The starting design is an 89-residue minibinder that rests its third and fourth helices against the flagellar transcriptional regulator FlhD.

Target sequence: MSATSEMLAEINEVNLSYLLLAQRLLREDKAMGMFRMGISEELADVLANLTLAQTVKLAASNQMLCRFRFDDHALLSSLADKGRSSAVSHAHSAILMAGQPVESLR

Starting binder sequence: SSEFMKKIYELKEKVPNSIDAAIEMFKLLKERLKKYPDDEDAQRFLQDLVIQVLPKIPPEKRRELIRALLKDPIGAIDGFEKALEEVKQ

The binder's helix 3 runs from the target's N49, T51 and L52 across to L20, Q23, R24 and R27. Helix 4 lies mainly along the target's N12, E13 and L16, and the binder's P73, in the following loop, touches L52 and V56. All structures and binding effects described here are predicted by computer, not measured in a laboratory. Each step makes one or more replacements in the template, meaning the best design so far, and is judged against it.

The binder's L70, on helix 4, sits against the target's N12, E13 and L16. Up, down or flat: predicted binding after L70F? Down, by a long way. No reliable bound arrangement emerges, perhaps because the rigid ring is too bulky for the space leucine fills.

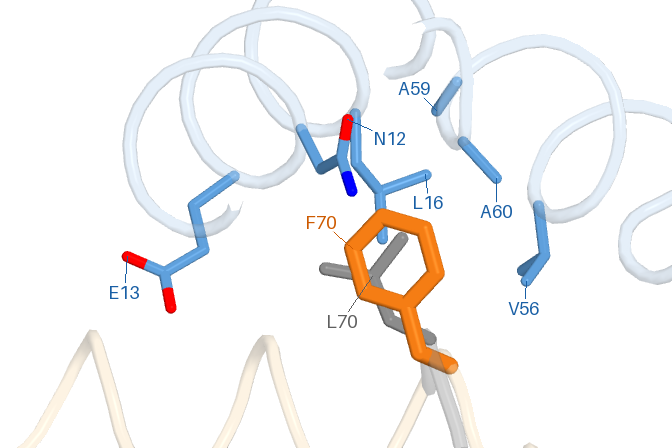
L70F near the target's N12, E13 and L16, with the old side chain gray, the new one orange and target residues blue. In every panel, a dashed line is a polar contact in that particular model; the text counts only contacts that most of the models share.

L70K puts a charge at that same spot beside the target's N12, E13 and L16. Is this version predicted to bind better than the template? No, it is far poorer, and again its placement is uncertain. Although E13 offers an opposite charge, lysine probably cannot replace leucine's nonpolar fit against L16.

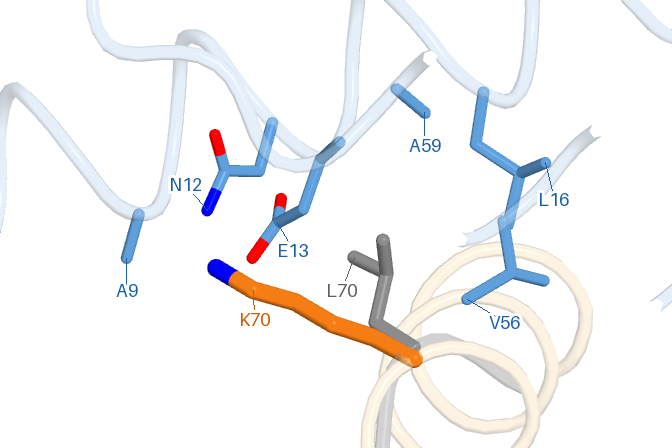
L70K, laid onto the earlier design's pose, with the target's N12, E13 and L16.

On helix 3, the binder's I51 contacts the target's L20, Q23, R24 and R27, while on helix 4, R63 forms a salt bridge with the target's E13. True or false: with I51R+R63K, predicted binding falls below the template's. True, far below, with no dependable docking. An arginine facing R24 and R27 could be repelled, but this step cannot separate the two replacements.

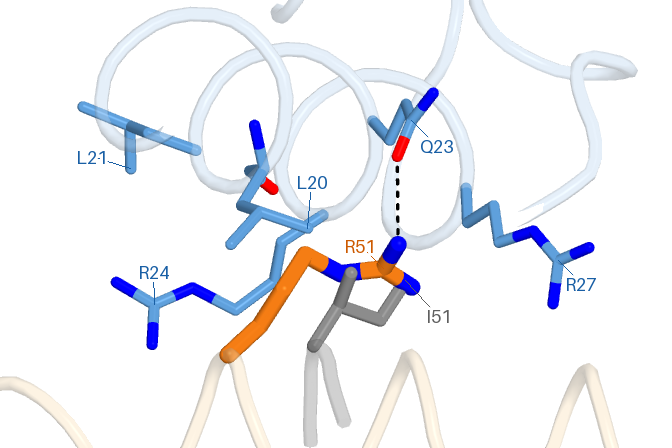
I51R with the target's L20, Q23, R24 and R27.

The binder's Q43, on helix 3, leans on the target's loop residue T51. Does modelled binding go up, go down or stay flat after Q43R? It goes down. The arginine finds no lasting partner, and the binder's L69 and P73 lose touch with L52 and V56, respectively. A long, positive side chain seems ill suited to this loop.

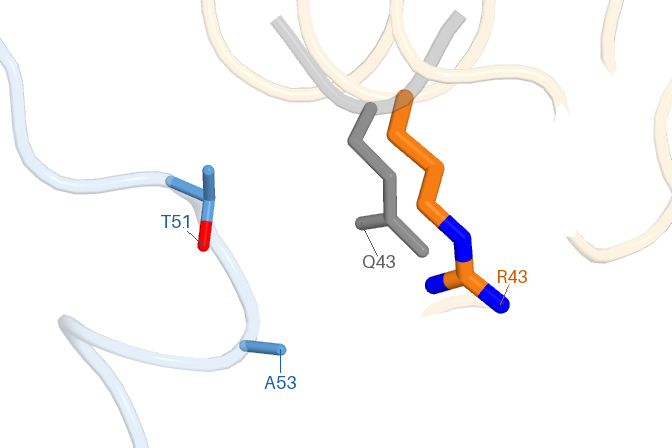
Q43R beside the target's T51 and A53.

The binder's I66, on helix 4, touches the target's E13 and L16. Is the I66Y version expected to be the better binder? No, they are on par. Tyrosine trades E13 for S17 and L20, and the binder's L54 also reaches L20, but R44 comes off T51. Gains and losses may cancel, and the template keeps isoleucine.

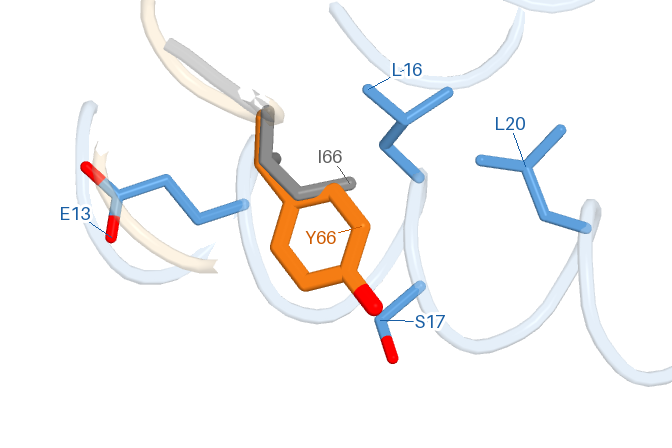
I66Y with the target's E13, L16, S17 and L20.

L70I swaps the leucine facing the target's N12, E13 and L16 for its isomer. True or false: this binder is predicted to hold less well than the template. True. Isoleucine touches the same residues, but the binder's P73 loses V56. Together with the phenylalanine and lysine results, this suggests that leucine's shape matters as well as its greasiness.

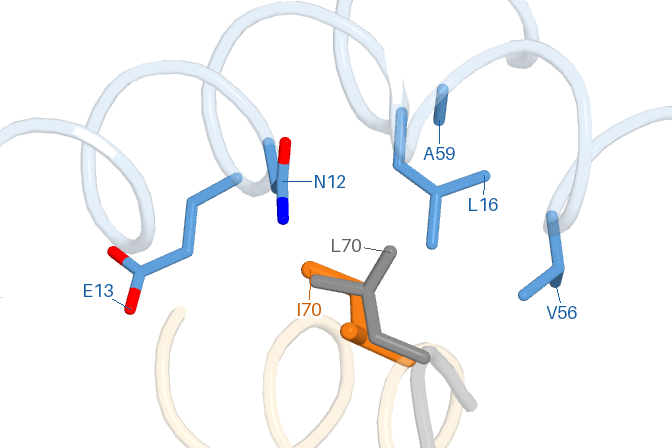
L70I against the target's N12, E13 and L16.

The binder's D48, on helix 3, makes a salt bridge with the target's R27. Up, down or flat: computed binding after D48Q? Up, so Q48 enters the template. Glutamine only grazes R27, and the binder's Q47 loses its hydrogen bond to the L52 backbone. These contacts do not explain the gain, though exposed salt bridges often contribute little.

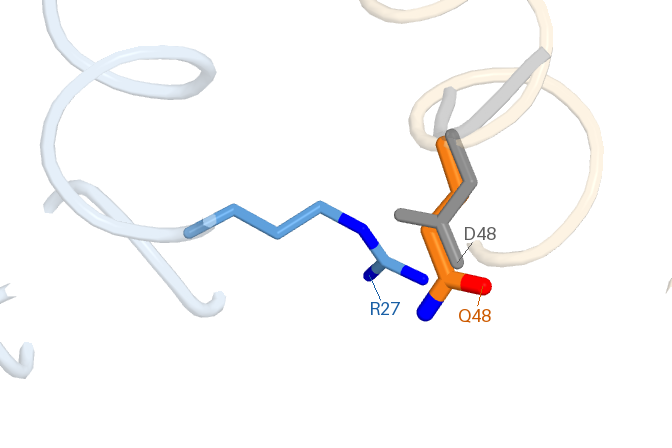
D48Q next to the target's R27.

The binder's L46, on helix 3, nestles against the target's L52. Does L46Q make a better binder in the prediction? No, the two are about level, and leucine stays. Glutamine hardly meets L52, and other contacts go, including the binder's R63 salt bridge to E13. However, the binder's V50 now reaches L52 and its L54 reaches L20, which may compensate.

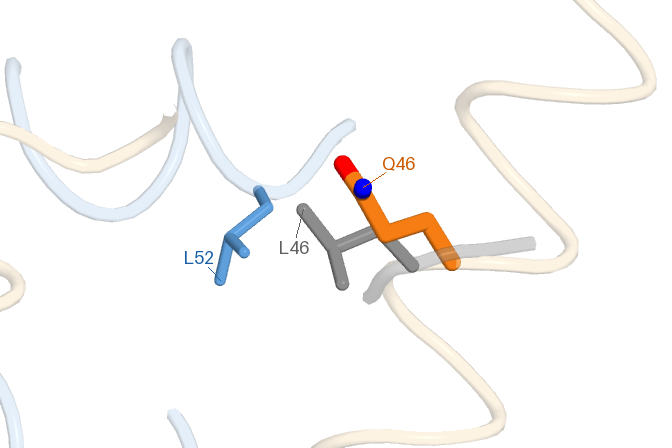
L46Q beside the target's L52.

The binder's R44, on helix 3, hydrogen-bonds to the target's N49 backbone and lies against T51. True or false: with R44A, modelled binding no longer matches the template's. True, it is much weaker. Alanine keeps no regular contact, and the binder's Q43 also leaves T51. New bonds from Q47 to R27 and the L50 backbone do not make up for it, so a long side chain at 44 probably helps secure the target's loop.

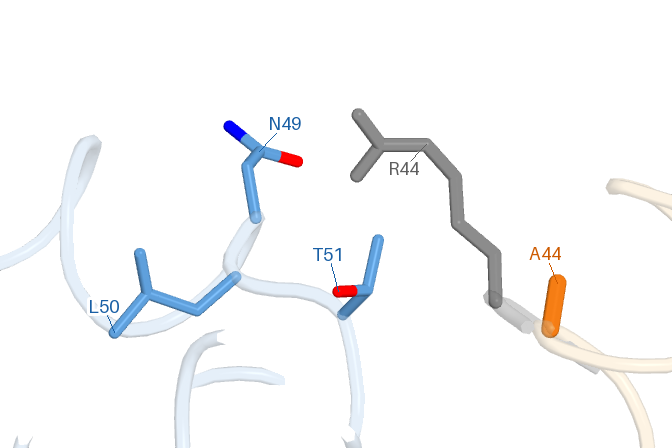
R44A with the target's N49, L50 and T51.

I66F replaces the binder's isoleucine facing the target's E13 and L16. Is predicted binding up, down or flat? Down. Phenylalanine meets L16, S17 and L20, just as tyrosine did, so contacts do not account for their different results. Tyrosine's hydroxyl may suit these partly polar surroundings, though it was tried on an earlier template.

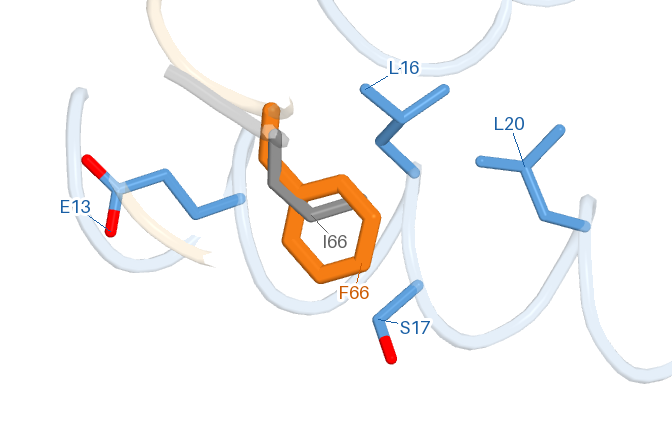
I66F with the target's E13, L16, S17 and L20.

The binder's L69, on helix 4, lies against the target's L16 and L52. Is the L69K version computed to bind better than the template? No, it is much poorer, and no trustworthy complex is obtained. Burying a charge among leucines is the likely cost.

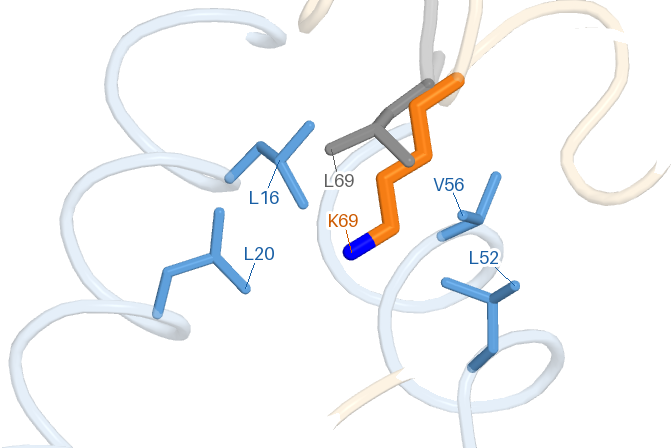
L69K among the target's L16, L20, L52 and V56.

R63K, this time alone, changes the binder's arginine that pairs with the target's E13. True or false: it is expected to bind less well than the template. False, it does about as well, and the template keeps arginine. Lysine scarcely reaches E13, so this salt bridge looks dispensable. That points to I51R as the likelier culprit in the earlier pair.

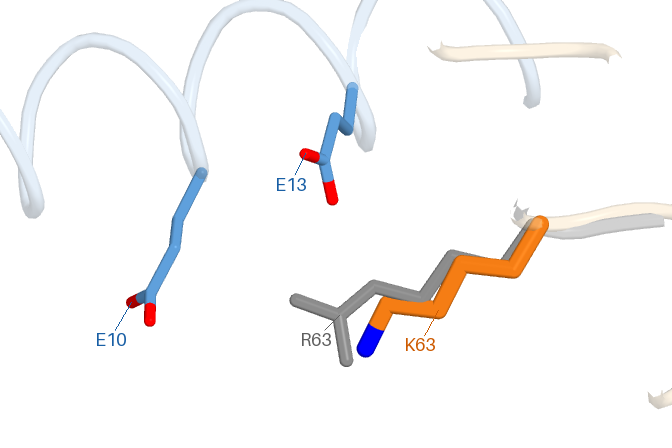
R63K near the target's E10 and E13.

In the template, the binder's R44 holds the target's N49 backbone and T51, and its I51 touches L20, Q23 and R24. Up, down or flat: modelled binding after R44K+I51S? Up, and both are carried forward. K44 retains T51, while S51 touches L20 and hydrogen-bonds to R27. The binder's Q47 exchanges its bond to Q23 for bonds to R27 and the L50 backbone, and Q43 gains a backbone-to-backbone bond with L52. Helix 3 may be settling more snugly, but neither replacement can be credited alone.

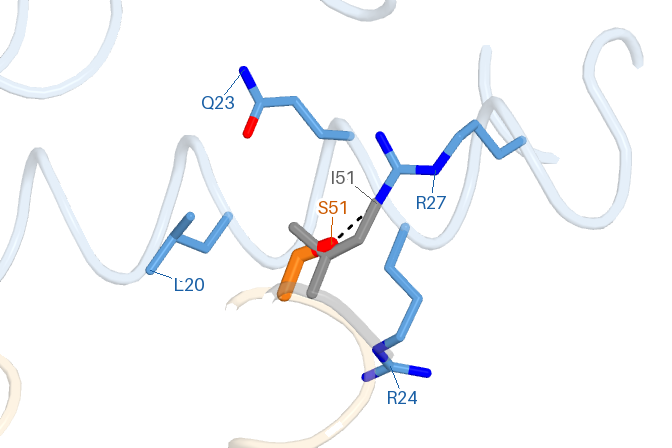
I51S with the target's L20, Q23, R24 and R27.

S51A removes the hydroxyl from the binder's serine, which touches the target's L20 and bonds to R27. Is the result predicted to beat the template? No, it is a poorer binder. Alanine keeps L20 but loses R27, and the binder's Q47 returns to bonding with Q23 instead of the L50 backbone. The hydroxyl therefore appears to matter.

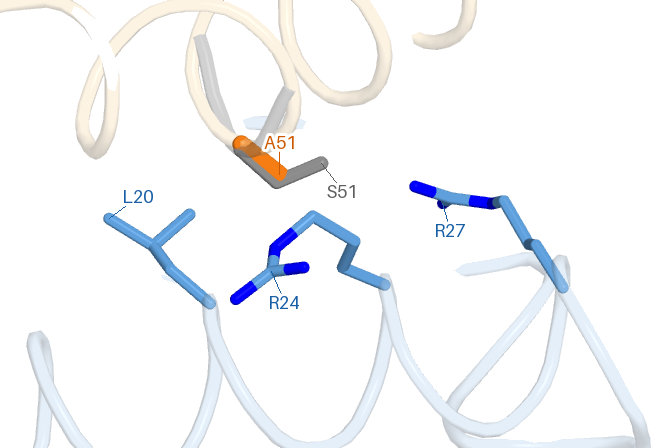
S51A facing the target's L20, R24 and R27.

The binder's Q43 now rests on the target's T51 and shares a backbone hydrogen bond with L52. True or false: with Q43D, computed binding drops below the template's. False, it improves, and D43 joins the template. Aspartate keeps those contacts and adds hydrogen bonds to the backbone of L52 and A53, while the binder's Q47 gains one to the A48 backbone. L52 and A53 begin a target helix, where free amide groups and a partial positive charge would favor a short acid. That would also fit arginine's poor showing here.

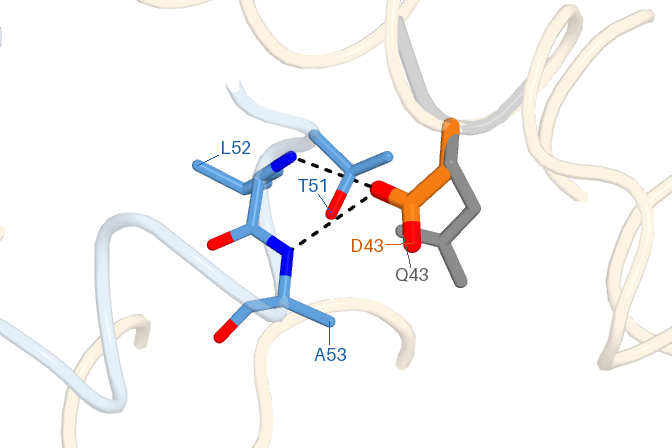
Q43D with the target's T51, L52 and A53.

The binder's S51 touches the target's L20 and bonds to R27, and its neighbor Q52 just brushes R24 and R27. Up, down or flat: predicted binding after S51W+Q52K? Sharply down. Tryptophan spreads over L20, Q23, R24 and R27 without the hydrogen bond, and lysine finds no stable partner. The binder's R63 gains a salt bridge to E10, but D43 loses its backbone-to-backbone bond, K44 leaves T51 and Q47 leaves Q23. The ring may pry helix 3 away, or the lysine may be repelled by the arginines; the step cannot tell these apart.

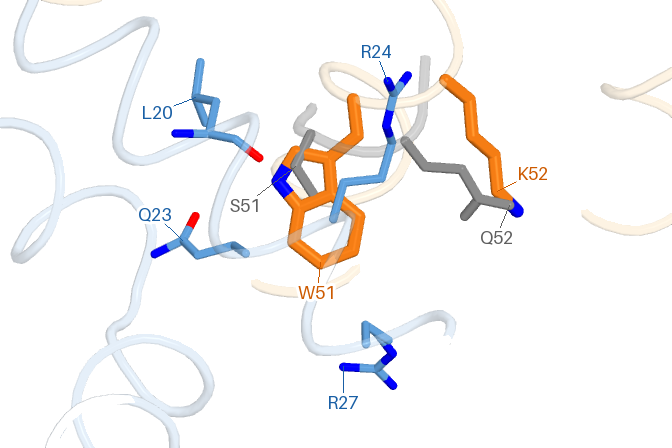
S51W+Q52K with the target's L20, Q23, R24 and R27.

The best design overall carries Q43D+R44K+D48Q+I51S. It is predicted to bind far better than the starting design, with a confidently modelled interface.

Final binder sequence: SSEFMKKIYELKEKVPNSIDAAIEMFKLLKERLKKYPDDEDADKFLQQLVSQVLPKIPPEKRRELIRALLKDPIGAIDGFEKALEEVKQ

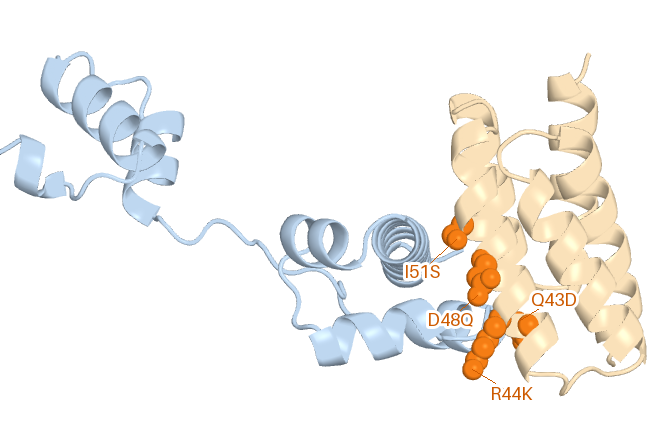
The final complex, with the target pale blue, the binder pale orange and side chains that differ from the start as orange spheres.

Against FlhD, the predictions favor a nonpolar anchor on helix 4 and well-placed hydrogen bonds on helix 3. On helix 4, they favor leucines at binder positions 69 and 70, against the target's L16, and isoleucine or tyrosine at 66. On helix 3, they favor aspartate at 43 for the target's L52 and A53 backbone, a long side chain such as lysine or arginine at 44 against T51, and glutamine at 48 and serine at 51 near R27. The binder's Q47, never varied, links R27 to the A48 and L50 backbone. Positions 46 and 63 appear more forgiving.

The predictions argue against lysine at 69 or 70, phenylalanine at 66 or 70, isoleucine at 70, arginine at 43 and alanine at 44 or 51. Bulky or positive residues facing the target's R24 and R27 also look unfavorable, though they were only tried in pairs.